Q: Which residue stands out at this site on the VapC family toxin, a type II toxin-antitoxin protein from the PVC group?

A: A target leucine, which offers a binder both a surface to pack against and a backbone hydrogen bond. All structures and binding outcomes here are computed predictions, not measurements.

Q: The target sequence is: MSAYFDSGVLIKLYVPESNSSDAAAWVRQYDGPIVFTQLQENEVRNAIRLKSARKEITDAQLRAALASITADVEQGTLNRPSLDWVSAWQTAEQLSQRYAHETLCRTLDSLHVAVARVLRISAFISLDERQRKLAKKAGLRVRPEGN

The starting minibinder is: MLEEYKKVLLKIAEENPGRAPHIEVFIESLEEGKSIEEAIKIFKEQFKLAESFGEEVYDKLKGADIEELLKN

How do they meet?

A: The binder's second helix lies along the target from Thr58 to Ser68. Binder Gln46 ends the third helix, and the following loop carries Phe47, Lys48 and Leu49, the last two resting against that leucine, target Leu13.

Q: Which direction does binding move with P21V/E45D/K48N?

A: Downward, in the prediction. Binder Pro21 had nestled against target Arg63, Ala64 and Ala67, and Lys48 against Leu13, Ser20 and Ala24, while Glu45 grazed Pro16. Shorter asparagine may cover less surface than lysine, but the mutant has no reliable pose to show it.

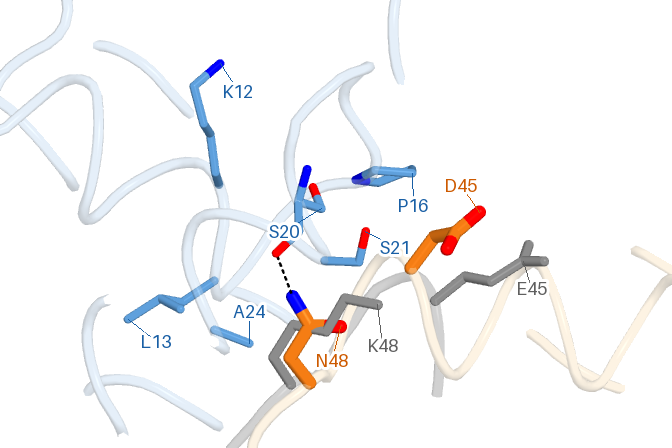
K48N and E45D near target Leu13, Pro16 and Ala24, with old side chains gray, new ones orange and target residues blue. In every panel, a dashed line is a polar contact in that particular model; some don't hold up in repeat predictions, and the text doesn't count them.

Q: For K48V/L49H, what is the direction of any change?

A: Downward: predicted binding deteriorates. Binder Leu49 had touched target Leu13 and Asp72. Polar histidine may suit that spot poorly, or branched valine may disturb the neighboring backbone bond to Leu13; the mutant's placement is uncertain.

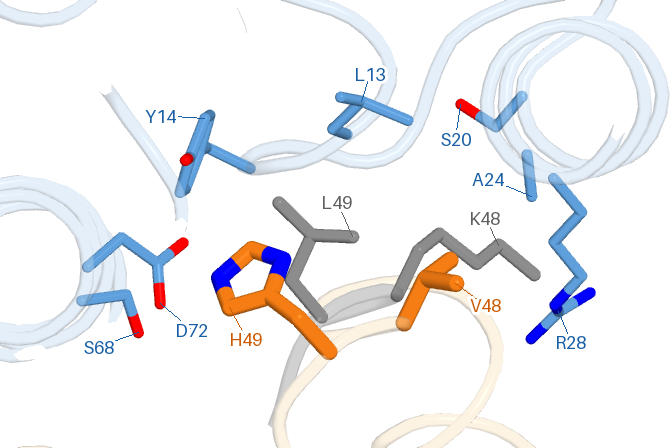
L49H and K48V beside target Leu13, Ala24 and Asp72.

Q: E24L/L49E: good idea or bad?

A: Bad; predicted binding drops sharply, with no dependable pose. Leucine cannot keep binder Glu24's salt bridge to target Arg63, and glutamate brings charge toward the target's greasy Leu13. Either could be costly.

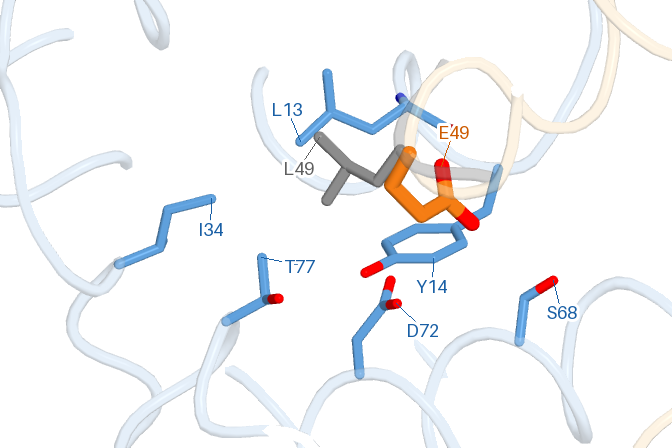
L49E, laid onto the earlier design's pose, near target Leu13, Ile34 and Asp72.

Q: Is H22A/K48R predicted to bind more strongly?

A: Yes, and it becomes the incumbent, the design to beat. Binder Arg48 keeps the backbone bond to target Leu13 and touches Ser21 instead of Ser20. Binder Ala22 gives up histidine's hydrogen bond to target Ser68, and the second helix loses contact with Thr58 and Gln61. However, binder Arg19 now lies against target Ala71, forms a salt bridge with Asp72 and hydrogen-bonds to Gln75. The smaller alanine may let the helix resettle, though neither substitution is tested alone.

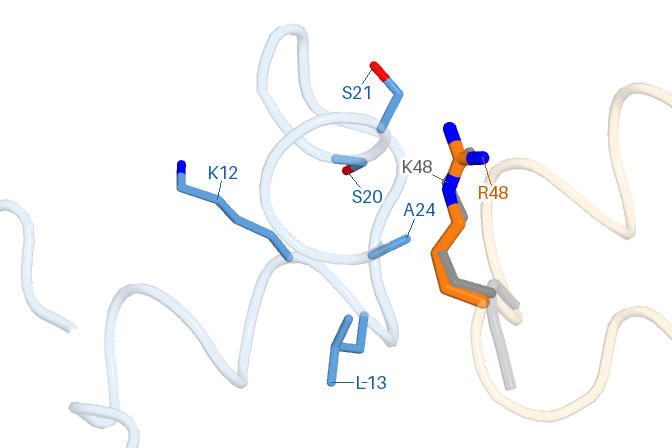
K48R beside target Leu13, Ser21 and Ala24.

Q: In what direction, if any, would R19H/E45S/L49H move binding?

A: Far downward, by prediction, with no trustworthy pose. Histidine probably cannot match binder Arg19's reach and charge. It may also fit poorly in place of Leu49, which in the incumbent sits among target Leu13, Ile34, Asp72, Thr77 and Leu78. Binder Glu45 had no stable contact to lose.

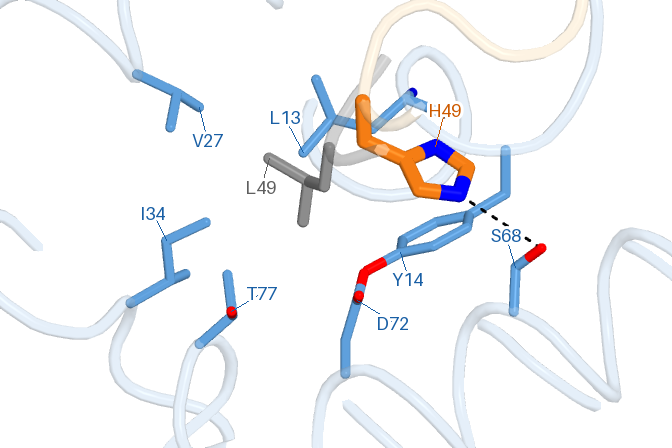
L49H among target Leu13, Ile34, Asp72 and Thr77.

Q: Which way does binding go with R19L/E45R/F47T?

A: Steeply downward in the model. Leucine cannot make binder Arg19's polar bonds, and threonine lacks the ring that Phe47 laid against target Ala64 and Ser68. Both losses are plausible causes, but the mutant cannot be placed with confidence.

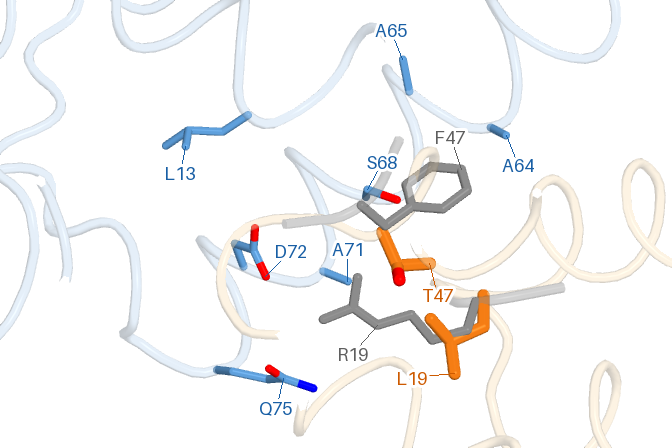
R19L and F47T near target Ala64, Ser68, Asp72 and Gln75.

Q: For V25L/E55D, is there a change in either direction?

A: Upward: predicted binding improves greatly, making this the incumbent. Binder Val25, on the second helix, touched only target Ala60; leucine also reaches Gln61 and Ala64. Binder position 55, in the fourth helix, has no lasting contact before or after, so the longer hydrophobic side chain is the likelier explanation, though it is not isolated.

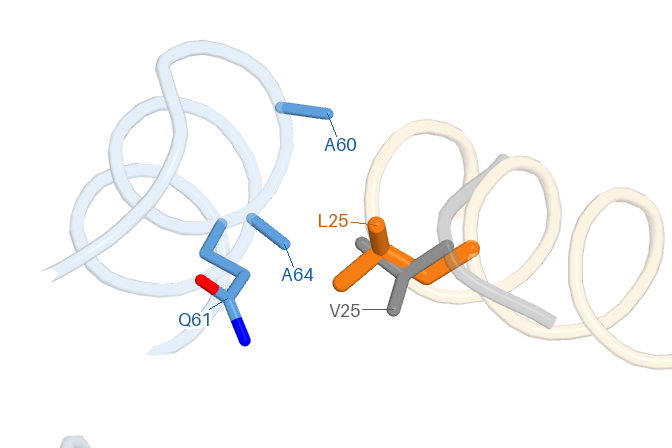
V25L beside target Ala60, Gln61 and Ala64.

Q: Is R19Y/L25M/E28M a good idea or a bad one?

A: A bad one; expected affinity falls a long way, and the pose is unresolved. Tyrosine removes the binder's positive charge opposite target Asp72, and flexible methionine may pack less snugly than Leu25. Binder Glu28 had only brushed target Ala60.

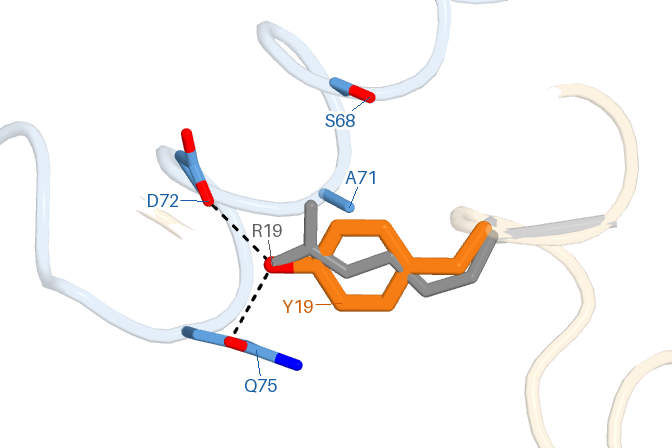
R19Y near target Ala71, Asp72 and Gln75.

Q: Is S29N/S35T/R48H expected to bind more tightly?

A: No, it appears comparable, so the incumbent stays. Binder His48 retains the backbone bond to target Leu13 and the packing against Leu13 and Ala24. The contact with target Ser21 and binder Glu24's bridge to Arg63 disappear, suggesting both are dispensable. Binder positions 29 and 35 have no steady contacts.

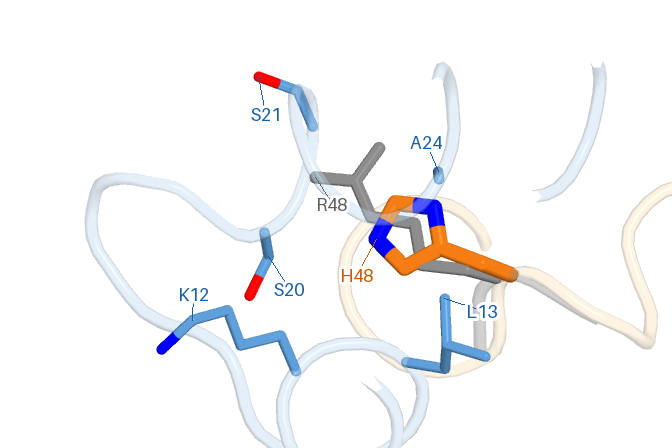
R48H beside target Leu13, Ser21 and Ala24.

Q: Where, if anywhere, would L49S/E51D move binding?

A: Far downward, the prediction says, leaving no credible pose. Small, polar serine would underfill the largely hydrophobic pocket around binder Leu49. Binder Glu51, in the fourth helix, had a salt bridge to target Arg28 that shorter aspartate may struggle to make.

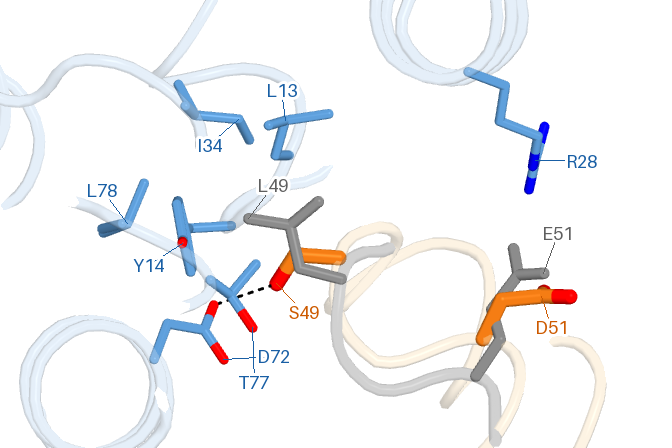
L49S and E51D near target Leu13, Arg28, Ile34 and Leu78.

Q: Which direction does binding take with A22L/A64G?

A: Downward, as modelled. Binder Leu22 packs against target Ala64, Ala67 and Ser68, a surface alanine hardly reached, but binder Pro21 loses target Ala64. Added bulk may displace a neighbor's packing. The binder's own position 64, in a loop, makes no steady contact either way.

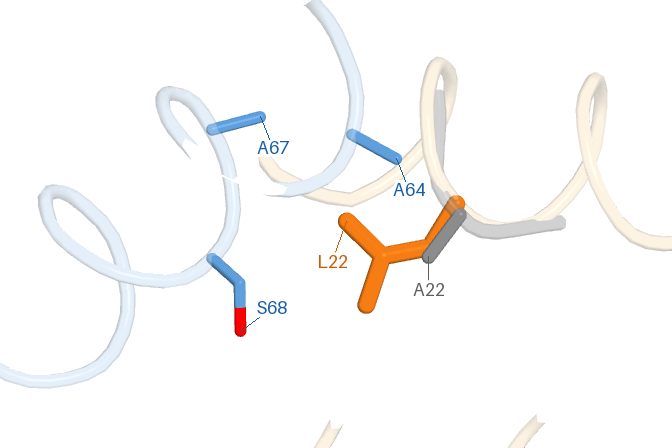
A22L beside target Ala64, Ala67 and Ser68.

Q: For P21L/Q46V, which way is any change?

A: Downward: computed binding deteriorates severely. Binder Leu21 loses proline's contact with target Ala67, and Val46 only skims Leu13, Tyr14 and Val15, whereas glutamine rested on Pro16. The bridge to target Arg63 also goes. The loop gains contacts with target Ser20 and Tyr14, but these apparently cannot make up for the altered fit.

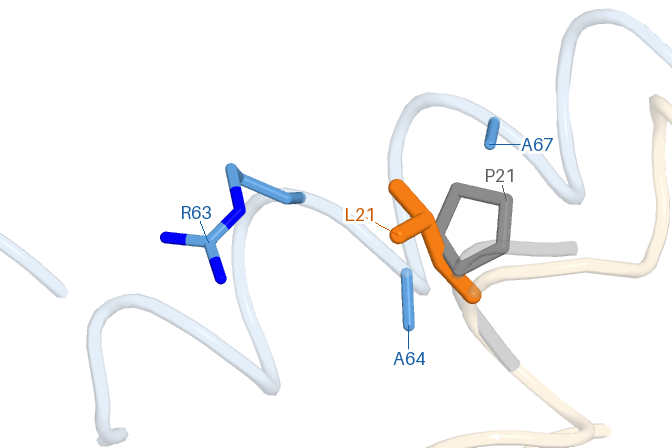
P21L beside target Arg63, Ala64 and Ala67.

Q: L25I/L49Y: good or bad for binding?

A: Bad; predicted affinity plunges, and no pose is convincing. Tyrosine may be too large for binder Leu49's pocket. Isoleucine branches near the backbone, like the earlier valine, and may lose Leu25's reach to target Gln61 and Ala64.

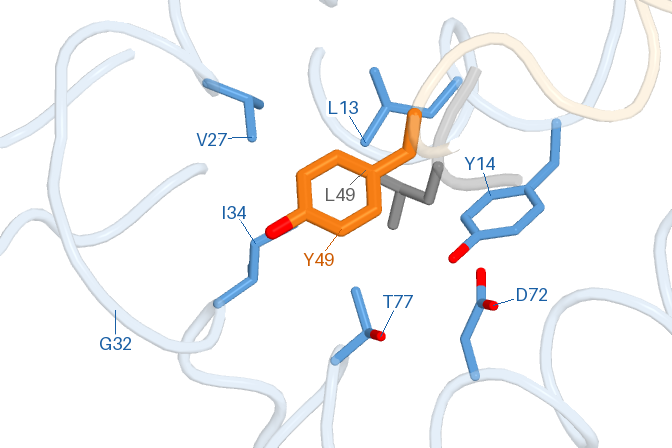
L49Y among target Leu13, Val27, Ile34 and Thr77.

Q: Is S29N/Q46E/R48K predicted to bind more strongly?

A: No, it appears much weaker. Binder Lys48 keeps the backbone bond to target Leu13 and adds a hydrogen bond to Lys12's backbone, while Glu46 loses the packing on Pro16. Binder Asn29 has no steady contact and appeared in a comparable mutant, so suspicion falls on the new charge at 46, although lysine may contribute.

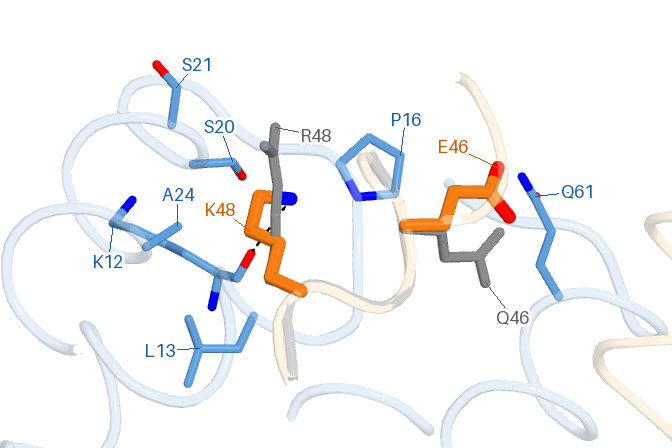
R48K and Q46E near target Lys12, Leu13, Pro16 and Gln61.

Q: In what direction, if any, does E24Q/E51R shift binding?

A: Sharply downward in the prediction. Binder Arg51 puts a positive charge beside target Arg28, replacing a salt bridge with likely repulsion, and binder Arg48 loses its backbone bond to Leu13. Neutral Gln24 also gives up the binder's bridge to target Arg63.

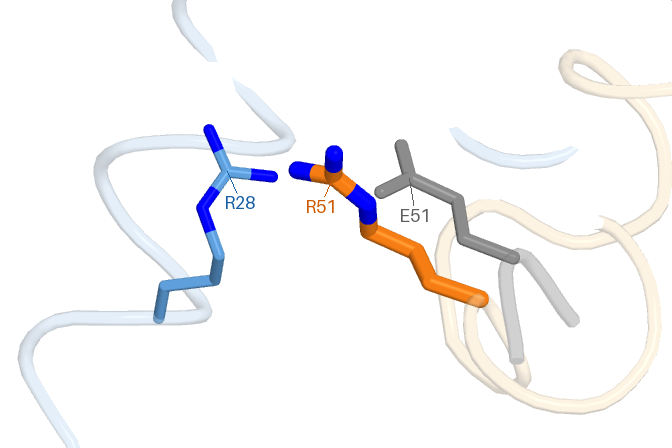
E51R beside target Arg28.

Q: Which way does R19K/E24R/R48M take binding?

A: Far downward, as computed. Binder Arg24 would face a like charge in target Arg63, and Lys19 may not span target Asp72 and Gln75 as arginine did. Methionine could in principle keep the backbone bond at binder position 48, but without a reliable pose that remains unknown.

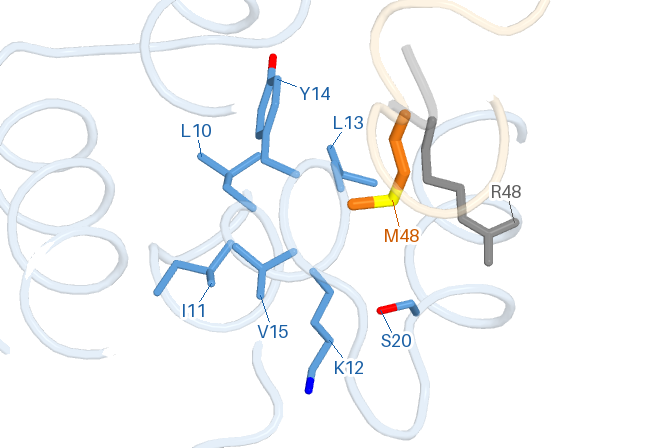
R48M, laid onto the earlier design's pose, near target Lys12, Leu13 and Ser20.

Q: For E24Q/E28D, what is the direction of any change?

A: There is none to speak of in the prediction, and the incumbent stays. The binder loses its bridge to target Arg63 and its faint touch on Ala60, so neither seems important. That points to E51R as the likely source of harm when it accompanied E24Q.

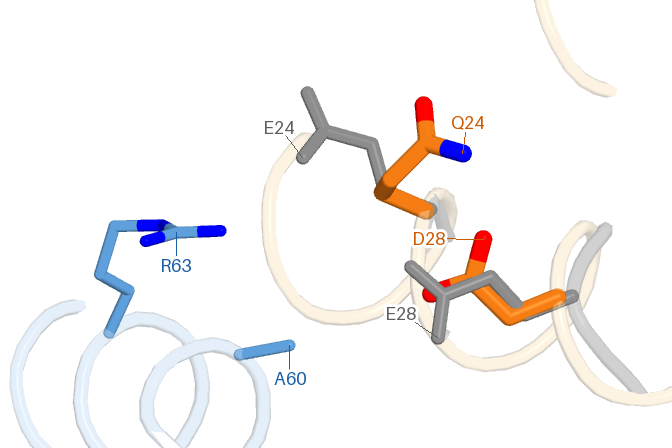
E24Q and E28D near target Ala60 and Arg63.

Q: I40T/V57I/A64G: good idea or bad?

A: Good; predicted affinity rises, and these substitutions are kept. They lie in the binder's third helix, fourth helix and a loop, respectively, and none touches the target steadily before or after. The contacts do not explain the gain.

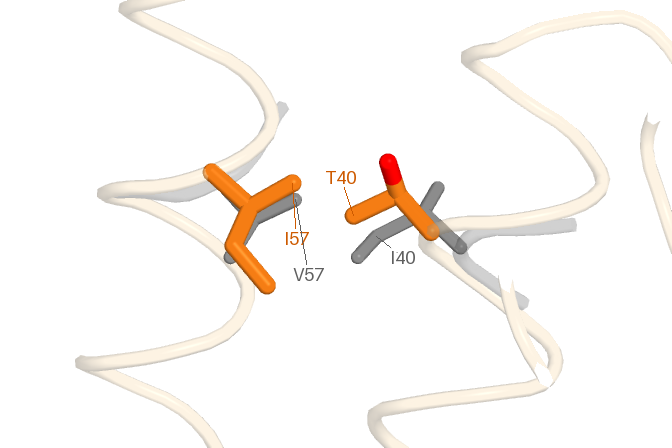
I40T and V57I, with no target residue close enough to be drawn.

Q: Which design is best overall?

A: That mutant, which carries H22A/V25L/I40T/K48R/E55D/V57I/A64G relative to the start. It is predicted to bind far better than the starting design, with a confidently modelled interface.

Its sequence is: MLEEYKKVLLKIAEENPGRAPAIELFIESLEEGKSIEEATKIFKEQFRLAESFGDEIYDKLKGGDIEELLKN

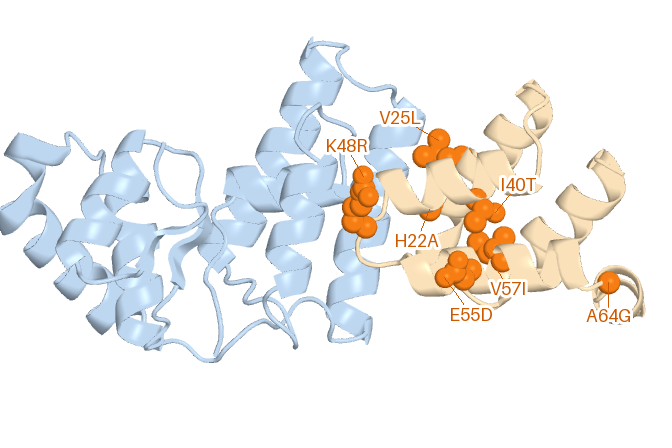
The whole final complex, with the target pale blue, the binder pale orange and side chains that differ from the start as orange spheres.

Q: What does this target want from a binder?

A: On the binder's second helix, the predictions favor a long, positive Arg19 for target Asp72 and Gln75, a compact Pro21 against Arg63, Ala64 and Ala67, a small residue at 22, and a hydrophobic Leu25 over Ala60, Gln61 and Ala64.

Further along the binder, they favor neutral Gln46 on target Pro16, aromatic Phe47 on Ala64 and Ser68, and Leu49 in the pocket lined by Leu13, Ile34 and Leu78. Binder position 48 supplies the backbone bond to target Leu13, with arginine or apparently histidine.

They disfavor polar, charged or oversized replacements for binder Leu49, bulk at 22, negative charge at 46 and positive charge facing target Arg28, while the salt bridge to target Arg63 looks optional. Because every mutant combines substitutions, each of these preferences remains an inference.